# Reading an antibody interface on a PemK/MazF family toxin

The target is a PemK/MazF family toxin from a type II toxin-antitoxin system of Aerococcaceae.

Target sequence: MVKQFDIAVIDLDPARGHEKGKTRPVLIVNNEMMTESAGFVWAMPITERPAKYPMDLKLKTEKNAVQGIIDTVQIRCLDYDNRNGRVVDHLVEDLHQDVLDTIMAHIDPEFPQKYTTVHQIMG

Starting antibody Fv: VH: QVQLVQSGAEVKKPGASVKVSCKASGYTFTDHDIHWVRQAPGQGLEWMGWISPGDGITNYAQKVQGRVTMTADTSTSTAYMDLRSLRSDDTAVYYCARDTWGRALDVWGQGTTVTVSS VL: DIVMTQTPLSLSVTPGQPASISCKSSQSLLDFFGKTSLYWYLQKPGQPPQLLIYEASNRASGVPDRFSGSGSGTDFTLKISRVEAEDVGIYYCMQYVSGPATFGQGTKVEIK

A model of the two together, with the target as the first chain:
Amino acid sequence: MVKQFDIAVIDLDPARGHEKGKTRPVLIVNNEMMTESAGFVWAMPITERPAKYPMDLKLKTEKNAVQGIIDTVQIRCLDYDNRNGRVVDHLVEDLHQDVLDTIMAHIDPEFPQKYTTVHQIMG
Amino acid sequence: QVQLVQSGAEVKKPGASVKVSCKASGYTFTDHDIHWVRQAPGQGLEWMGWISPGDGITNYAQKVQGRVTMTADTSTSTAYMDLRSLRSDDTAVYYCARDTWGRALDVWGQGTTVTVSS
Amino acid sequence: DIVMTQTPLSLSVTPGQPASISCKSSQSLLDFFGKTSLYWYLQKPGQPPQLLIYEASNRASGVPDRFSGSGSGTDFTLKISRVEAEDVGIYYCMQYVSGPATFGQGTKVEIK
């Protein structure tokens, strides 16, 4: 069972337009209850580039096996079991809340976030 | 010009601590991790860990886990490596180095000699 | 931990002649983006290491084109097409495909 904040390598094809495709690392962001009941994951692709947008998060992982930027705008709903997924790493705990905050920043218009972290607003 | 300048040589007794500084200039300090690598006399290079200055996240080699603390001060663009409970086999030159997105260590400090004498 | 094994450990070269250093890893250094996390450094006498080659085959800024890196998977080679006096020192390969980063034992290159 893939778990929240696992880093997995998964086949993202087919893709259309500006969507990320091919086999690449992704960050699993949904809770395990959703996967158990619905059989899907919500995943953010990881890309090899410097942080460019305010919502980009620089990736740090427990095994240091994956590097790059969490592409928080390209969240996907995927059937993990049918996409050759395998877990290769896990997101460091220090970044768990930052990821959750970026999801909220993309969804809630009253949550204005102009850069890669929202930790400062918790005070 | 990108530059890392380290603090001077240290002589310590077994059981003491040492704190080595690494002052960065010529680039945005928080854009790159700082690695620490040491070299015992006549020996090869040994990776000790890194710190991400912007968020304070660290990663340490198993051999020094529990004895090392890496910190960074973004207001002075300075990274620090604090090694405690020193032993004679901690005698080495300690280097700081900046990484790149490809994990290359592209700029190195001049090195800090730490001698632990019994 | 990924073990990096260099051969030879010492190399004596006539100036102007080629030199070749092998680095073998205990595991593949190919990352999940298809890039090879293999790096070469030169440590000249009395100096800190300096980056020569990144991602197995790319020369770092300011590195002369007589230096070239090649290889994939677990087998890598650094070549110097014509060794010059300033090339004397200890050459290290390093991997950081996954933590911890590890270095080879070093290859000392001397002029004879």
């Amino acid at each position: 069972m893939v778990k929240q904040f696992d880093i997995a390598v998964i086949d993202l094809d087919p893709a259309r337009g500006h969507e990320k495709g091919k086999t690449r690392p992704v960050l699993i962001v949904n809770n395990e209850m959703m996967t158990e009941s619905a059989g899907f994951v919500w995943a953010m692709p990881i890309t090899e580039r410097p942080a460019k947008y305010p919502m980009d998060l620089k990736l740090k992982t427990e095994k240091n096996a994956v590097q790059g930027i969490i592409d928080t705008v390209q969240i996907r709903c995927l059937d993990y079991d049918n996409r050759n997924g395998r877990v290769v790493d896990h997101l460091v705990e220090d970044l768990h809340q930052d990821v959750l905050d970026t999801i909220m920043a993309h969804i809630d218009p009253e949550f204005p976030q102009k850069y890669t972290t929202v930790h400062q607003i918790m005070g | 010009q990108v530059q890392l300048v380290q603090s001077g040589a240290e002589v310590k007794k077994p059981g003491a601590s040492v704190k080595v500084s690494c002052k960065a200039s010529g680039y945005t300090f928080t854009d790159h991790d700082i690695h620490w690598v040491r070299q015992a006399p006549g020996q090869g290079l040994e990776w000790m860990g890194w710190i991400s200055p912007g968020d304070g996240i660290t990663n340490y080699a198993q051999k020094v886990q529990g004895r090392v603390t890496m910190t960074a001060d973004t207001s002075t663009s300075t990274a620090y490596m604090d090694l405690r409970s020193l032993r004679s086999d901690d005698t080495a030159v300690y280097y700081c180095a900046r990484d790149t997105w490809g994990r290359a260590l592209d700029v190195w400090g001049q090195g800090t000699t730490v001698t632990v004498s019994s | 931990d990924i073990v990096m094994t260099q051969t030879p450990l010492s190399l004596s070269v006539t100036p102007g002649q080629p030199a070749s250093i092998s680095c073998k890893s205990s595991q593949s250094l190919l990352d999940f983006f298809g890039k090879t996390s293999l790096y070469w450094y030169l440590q000249k006498p009395g100096q800190p290491p300096q980056l020569l080659i990144y991602e197995a085959s790319n020369r770092a800024s300011g590195v002369p084109d007589r230096f070239s890196g090649s290889g994939s998977g677990t087998d890598f080679t650094l070549k110097i097409s014509r060794v010059e006096a300033e090339d004397v020192g200890i050459y290290y390969c390093m991997q950081y495909v996954s933590g911890p980063a590890t270095f080879g034992q070093g290859t000392k290159v001397e002029i004879k």

The site consists mostly of target loops, spanning Thr47 to Pro50 and Lys58 to Gln67. Beside them lie strand residues, including Val9, Pro25, Ile46 and Val88, and the helical residues Asp94, Leu95 and Asp98.

Binder residues are marked heavy or light, and numbering runs sequentially along each chain. Each variant is built on the incumbent, the best design so far, and compared with it. All structures and binding changes here are computed predictions, not experimental observations.

## 1. Heavy Asp33Glu

What happens when an acidic side chain in CDR-H1 grows by one carbon?

Prediction: The variant is predicted to bind worse. Heavy Asp33 forms salt bridges with target Lys58 and Lys60, whereas the glutamate variant cannot be placed reliably. Because the charge is unchanged, the reach of the side chain probably matters.

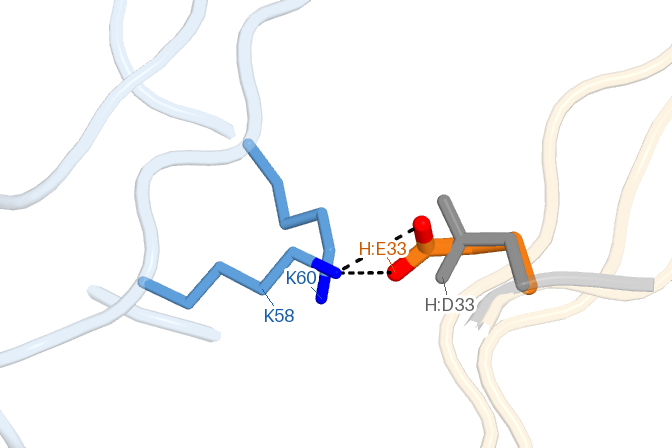
Heavy Asp33Glu beside target Lys58 and Lys60, with the old side chain gray, the new one orange and target residues blue. The close-ups each come from a single predicted structure, whose polar contacts are dashed; a bond that most other predictions lack is treated as absent in the text.

## 2. Heavy Ser52Arg

How does a long, positive side chain fare at this CDR-H2 position?

Prediction: Predicted affinity decreases sharply. Heavy Ser52 only grazes target Lys60, and the arginine variant has no dependable modelled structure. Repulsion between arginine and that lysine is a plausible cause.

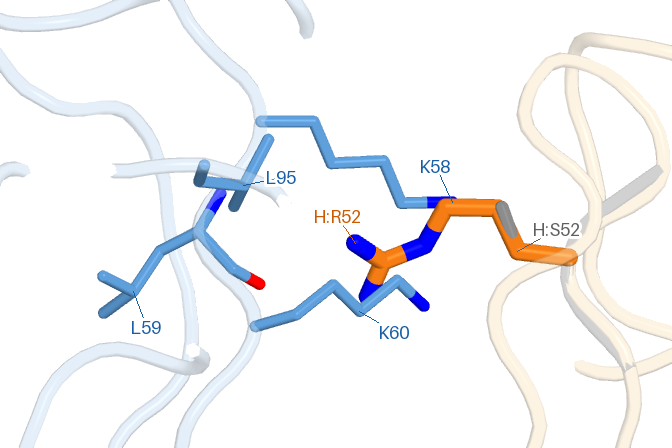
Heavy Ser52Arg laid onto the incumbent's pose, with target Lys58, Leu59, Lys60 and Leu95.

## 3. Heavy Gly102Ala

What does an added methyl group do in CDR-H3?

Prediction: This mutation is predicted to destabilize the complex. Heavy Gly102 makes only marginal contact with target Gln67, and the alanine's placement is uncertain. These contacts do not explain the loss.

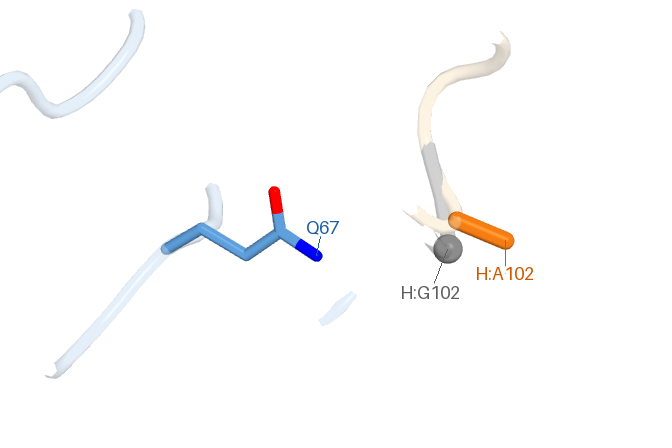
Heavy Gly102Ala next to target Gln67.

## 4. Light Asp31Gly + light Phe32Ser

What follows from shrinking two neighbours in CDR-L1?

Prediction: The pair is predicted to bind worse than the incumbent. Light Asp31 sits near the like charge of target Glu48, while light Phe32 rests against target Val9, Pro25, Ala65, Val66 and Val88. The variant's own contacts are unresolved. Lost packing or a looser loop may outweigh any relief of repulsion, but neither mutation is tested alone.

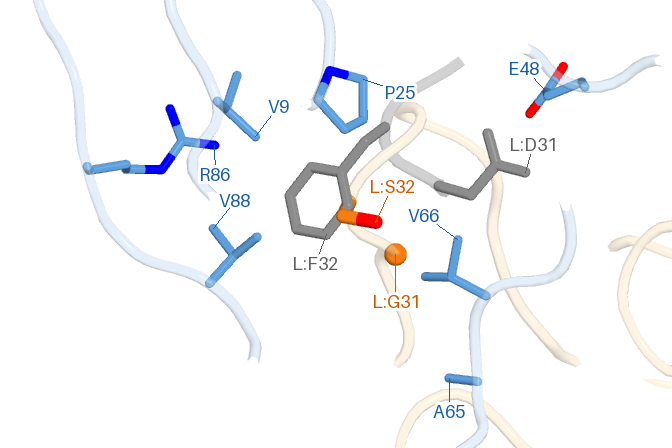
Light Asp31Gly + light Phe32Ser among target Val9, Pro25, Glu48, Ala65, Val66 and Val88.

## 5. Heavy Asp55Lys

What is the effect of reversing a charge in CDR-H2?

Prediction: Predicted affinity increases, and this variant becomes the incumbent. Heavy Asp55 has no consistent partner, but the lysine lies against target Leu95 and Asp98 and forms a salt bridge with the latter. Elsewhere, heavy Asp31 gains a backbone hydrogen bond to target Lys58. A positive charge appears to suit this acidic helix.

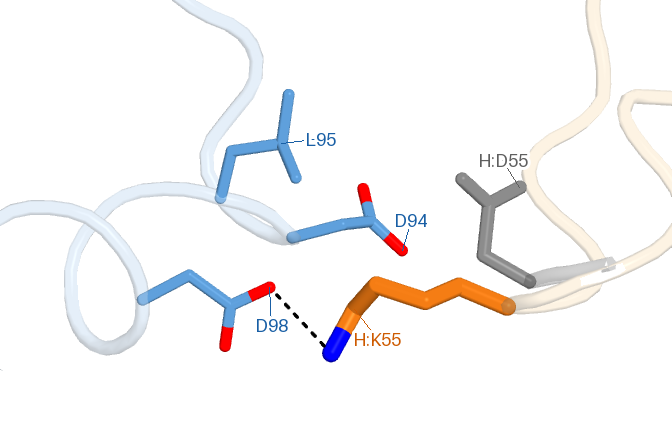
Heavy Asp55Lys with target Asp94, Leu95 and Asp98.

## 6. Heavy Ile57Gly + heavy Arg103Asn

How does the complex respond to smaller residues in both CDR-H2 and CDR-H3?

Prediction: Together they are predicted to destabilize it greatly. Heavy Ile57 contacts target Lys60, Asp94 and Leu95. Heavy Arg103 lies against target Asn64 and Gln67, hydrogen bonding to the Asn64 backbone and to Gln67. Shorter residues probably cannot span these gaps, though no trustworthy pose emerges and the two effects cannot be separated.

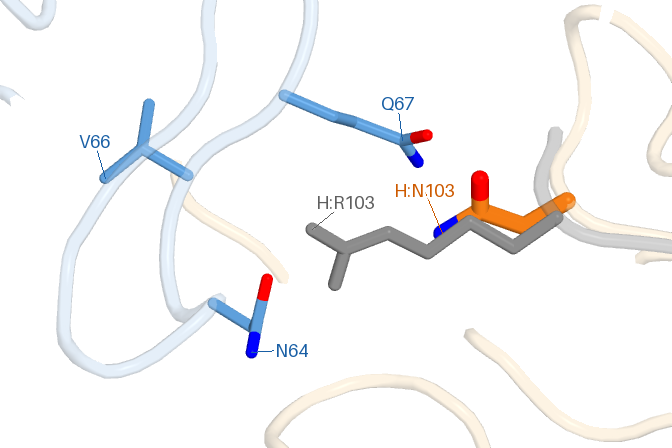
Heavy Arg103Asn laid onto the incumbent's pose, with target Asn64, Val66 and Gln67.

## 7. Heavy Trp101Val

What if a small, branched residue replaces the CDR-H3 tryptophan?

Prediction: The variant is predicted to bind far worse. In the incumbent, heavy Trp101 presses against target Arg49, Pro50 and Lys58. Valine's position is uncertain, but it likely covers much less of the proline and the long basic side chains than a broad indole ring does.

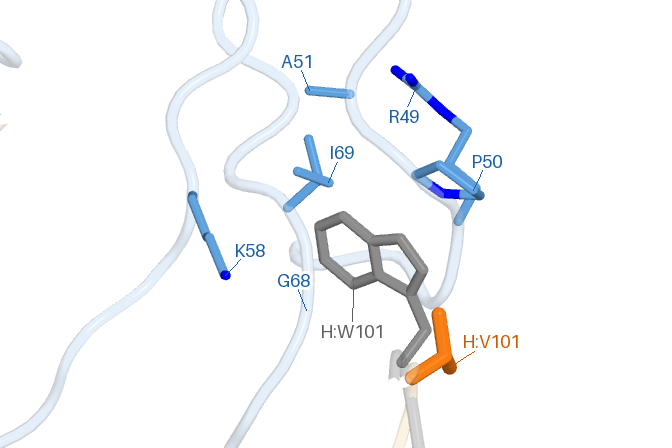
Heavy Trp101Val superimposed on the incumbent's pose, near target Arg49, Pro50 and Lys58.

## 8. Heavy Trp101Ile

How does isoleucine, one carbon larger than valine, fare here?

Prediction: Predicted affinity again decreases steeply. No reliable structure shows isoleucine taking over the tryptophan's contacts with target Arg49, Pro50 and Lys58. Both replacements are hydrophobic, which suggests that this position also depends on size or a flat aromatic face.

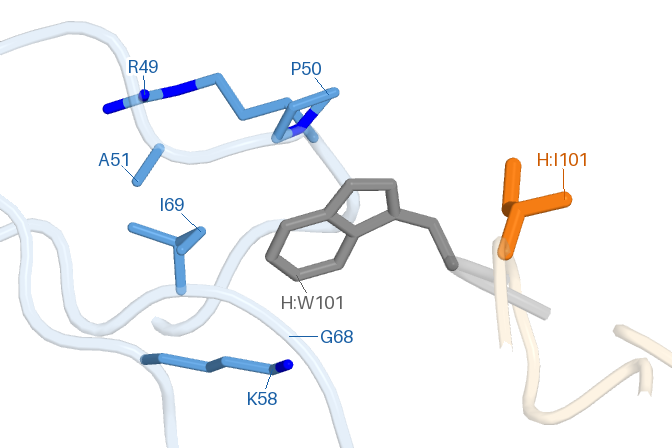
Heavy Trp101Ile superimposed on the incumbent's pose, near target Arg49, Pro50 and Lys58.

## 9. Heavy Arg103Tyr

What comes of exchanging the CDR-H3 arginine for a polar aromatic residue?

Prediction: The exchange is predicted to destabilize the complex severely. Heavy Arg103 hydrogen bonds to target Gln67 and the Asn64 backbone, while the tyrosine's contacts cannot be assigned. A rigid ring with one hydroxyl probably cannot imitate arginine's flexible reach and multiple donors.

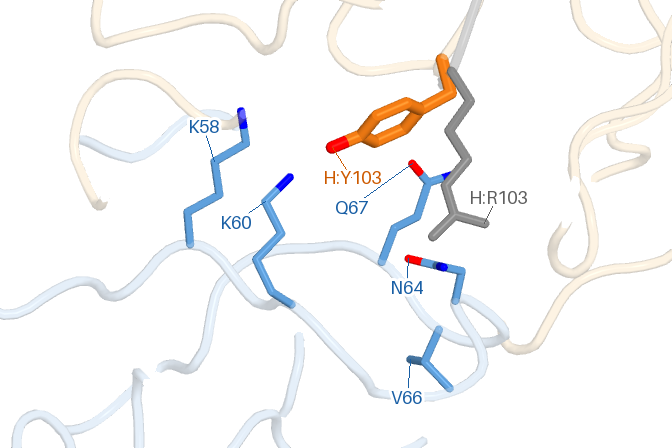
Heavy Arg103Tyr laid onto the incumbent's pose, near target Asn64, Val66 and Gln67.

## 10. Light Phe33Leu

What changes when this CDR-L1 residue stays hydrophobic but is no longer aromatic?

Prediction: The leucine variant is predicted to bind much worse. Light Phe33 nestles against target Pro25, Ile46, Thr47 and Glu48. The model does not settle on an arrangement with leucine, which may be too small or differently shaped to cover that surface.

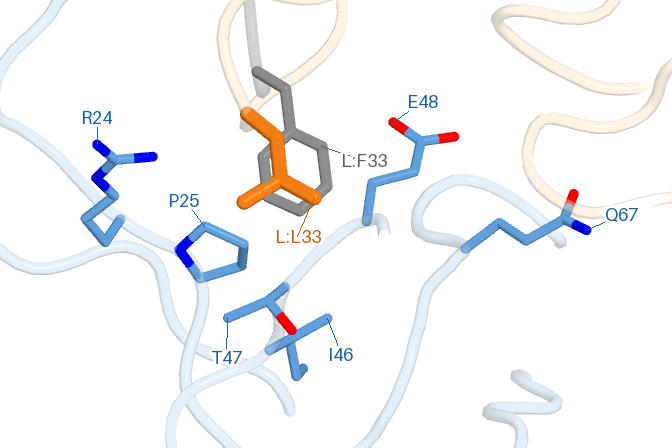
Light Phe33Leu beside target Pro25, Ile46, Thr47 and Glu48.

## 11. Heavy Ser52Trp

What does a large, uncharged ring do at this CDR-H2 position?

Prediction: It is predicted to stabilize the complex, and the mutation joins heavy Asp55Lys in the incumbent. Where serine only brushes target Lys60, tryptophan packs against both Lys58 and Lys60, although heavy Lys55 loses its packing against target Asp98. Aromatic faces pair well with lysine side chains, so arginine's poor showing here more likely reflects charge than bulk.

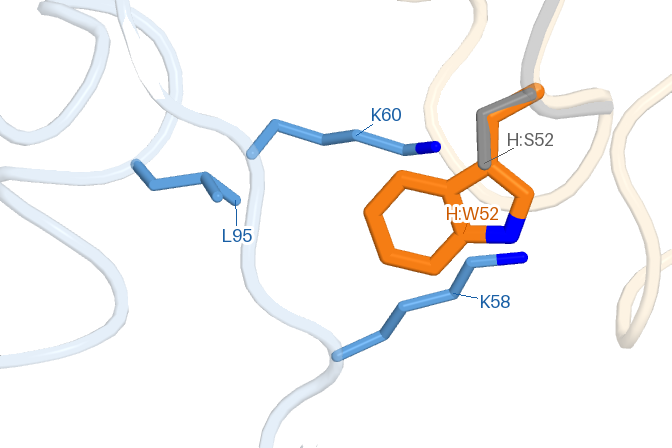
Heavy Ser52Trp with target Lys58, Lys60 and Leu95.

## 12. Light Phe32Ala

What happens when this CDR-L1 side chain is trimmed to a methyl group?

Prediction: Predicted affinity is about unchanged, and the incumbent keeps phenylalanine. Light Phe32 touches target Val9, Ala65, Val66 and Val88, whereas alanine touches target Pro25. The ring apparently contributes less than its contacts suggest. The loss in variant 4 may therefore stem from light Asp31Gly or from serine's polarity, though that variant has a different background.

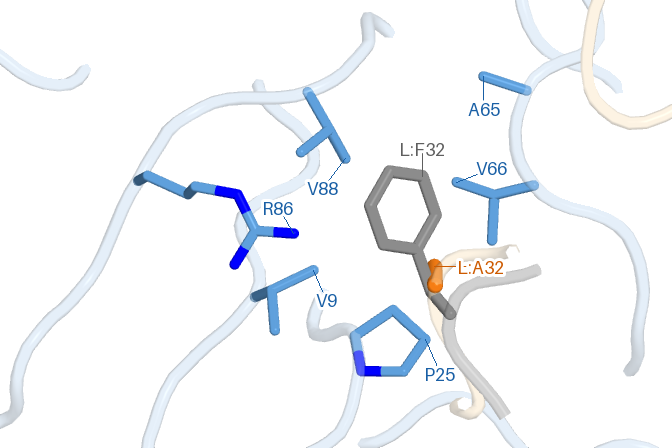
Light Phe32Ala among target Val9, Pro25, Ala65, Val66 and Val88.

## 13. Heavy Asp33Trp + light Phe33Asn

What results from adding a ring to CDR-H1 while removing one from CDR-L1?

Prediction: This combination is predicted to bind far worse. Heavy Asp33 pairs with target Lys58 and Lys60, and light Phe33 covers target Pro25 and Ile46 to Glu48. The variant yields no credible pose. Tryptophan cannot form salt bridges and asparagine offers little nonpolar surface, so either or both could be responsible.

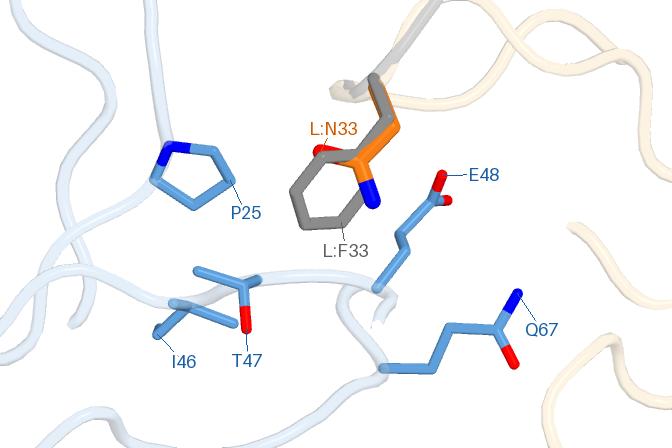
Light Phe33Asn laid onto the incumbent's pose, with target Pro25, Ile46, Thr47 and Glu48.

## 14. Light Lys35Phe

How does an aromatic ring compare with a positive charge in CDR-L1?

Prediction: Predicted affinity decreases greatly. Light Lys35 lies against target Glu48 and forms a salt bridge with it. Phenylalanine instead meets target Arg24, Pro45 and Thr47, and the binder shifts on the target. The new packing seems a poor trade for the charge pair and the earlier pose.

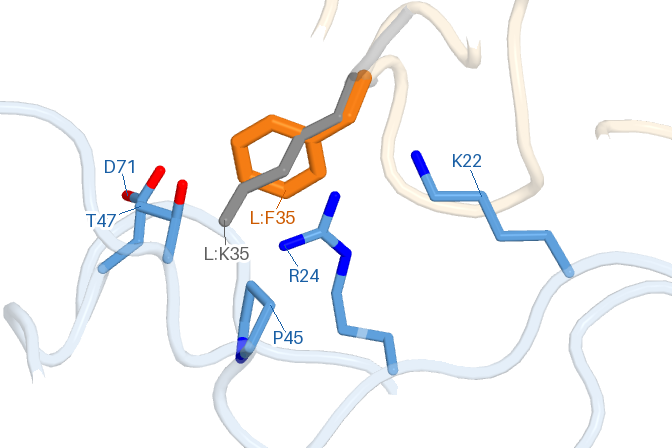
Light Lys35Phe, with the incumbent laid onto the new pose, near target Arg24, Pro45 and Thr47.

## 15. Heavy Gly102Thr + light Gly34Asp

What if glycines in CDR-H3 and CDR-L1 both acquire side chains?

Prediction: The variant is predicted to bind better, and both mutations pass into the incumbent. Heavy Thr102, like the glycine, only skims target Gln67, and light position 34 has no stable target contact before or after. The contacts leave the gain unexplained. Firmer loops are conceivable, but heavy Gly102Ala lowers predicted affinity, and neither mutation can be credited alone.

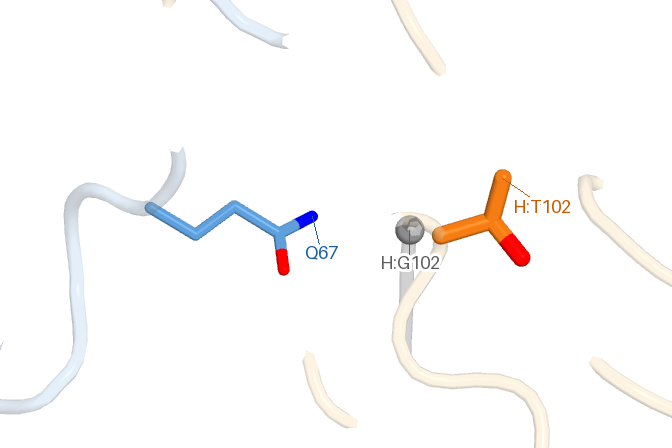
Heavy Gly102Thr next to target Gln67.

## 16. Heavy Ile57Trp

How does a bulkier CDR-H2 residue fare against the target helix?

Prediction: The mutation is predicted to destabilize the complex strongly. Heavy Ile57 fits against target Asp94 and Leu95, while the tryptophan variant cannot be positioned with confidence. The indole may need more room than this spot offers.

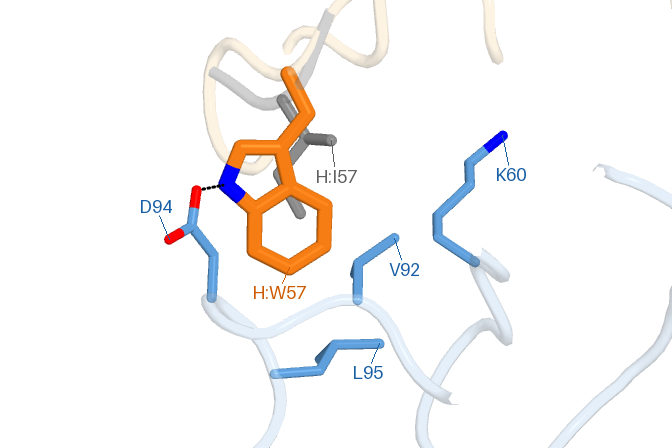
Heavy Ile57Trp with target Lys60, Val92, Asp94 and Leu95.

## 17. Light Tyr96Asn

What does a short amide do in place of the CDR-L3 tyrosine?

Prediction: Predicted affinity decreases. Light Tyr96 leans on target Asn64, whereas asparagine keeps no lasting contact with the target. It is probably too short to reach.

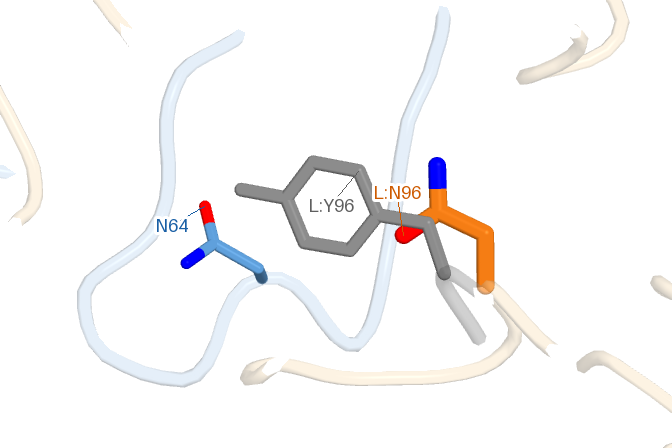
Light Tyr96Asn beside target Asn64.

## The best-ranked design

Variant 15 ranks highest and is predicted to bind far better than the start, with a confidently modelled interface. It carries heavy Ser52Trp + heavy Asp55Lys + heavy Gly102Thr + light Gly34Asp.

Its sequence: VH: QVQLVQSGAEVKKPGASVKVSCKASGYTFTDHDIHWVRQAPGQGLEWMGWIWPGKGITNYAQKVQGRVTMTADTSTSTAYMDLRSLRSDDTAVYYCARDTWTRALDVWGQGTTVTVSS VL: DIVMTQTPLSLSVTPGQPASISCKSSQSLLDFFDKTSLYWYLQKPGQPPQLLIYEASNRASGVPDRFSGSGSGTDFTLKISRVEAEDVGIYYCMQYVSGPATFGQGTKVEIK

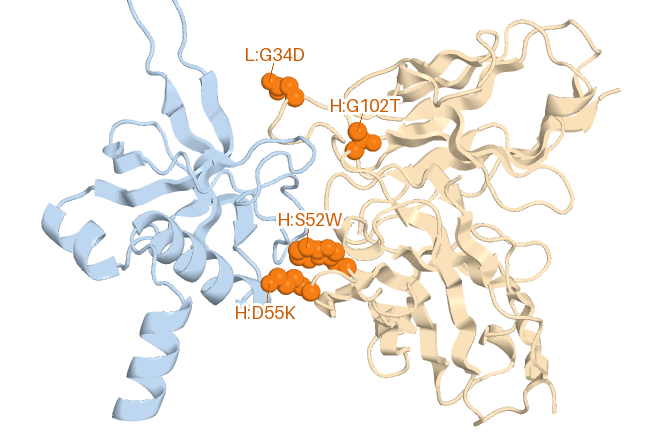
The whole final complex, with the target pale blue, the binder pale orange and side chains that differ from the start as orange spheres.

## What this target wants from a binder

Around target Lys58 and Lys60, the predictions favor a short acid at heavy 33 and tryptophan at heavy 52. At the target helix, they favor lysine at heavy 55 to pair with Asp98, and a medium-sized hydrophobic residue, isoleucine, at heavy 57.

Along the target loops, they favor a broad ring at heavy 101 against Arg49 and Pro50, arginine's hydrogen bonds at heavy 103, and tyrosine at light 96 against Asn64. Near target Glu48, they prefer phenylalanine at light 33 and lysine at light 35, although that lysine's salt bridge is not among the final design's contacts. Light 32 tolerates alanine, while heavy Thr102 and light Asp34 are supported only as a pair.

The predictions argue against positive charge at heavy 52, a longer acid at heavy 33, bulky rings at heavy 57 or light 35, and aliphatic replacements for heavy Trp101 or light Phe33.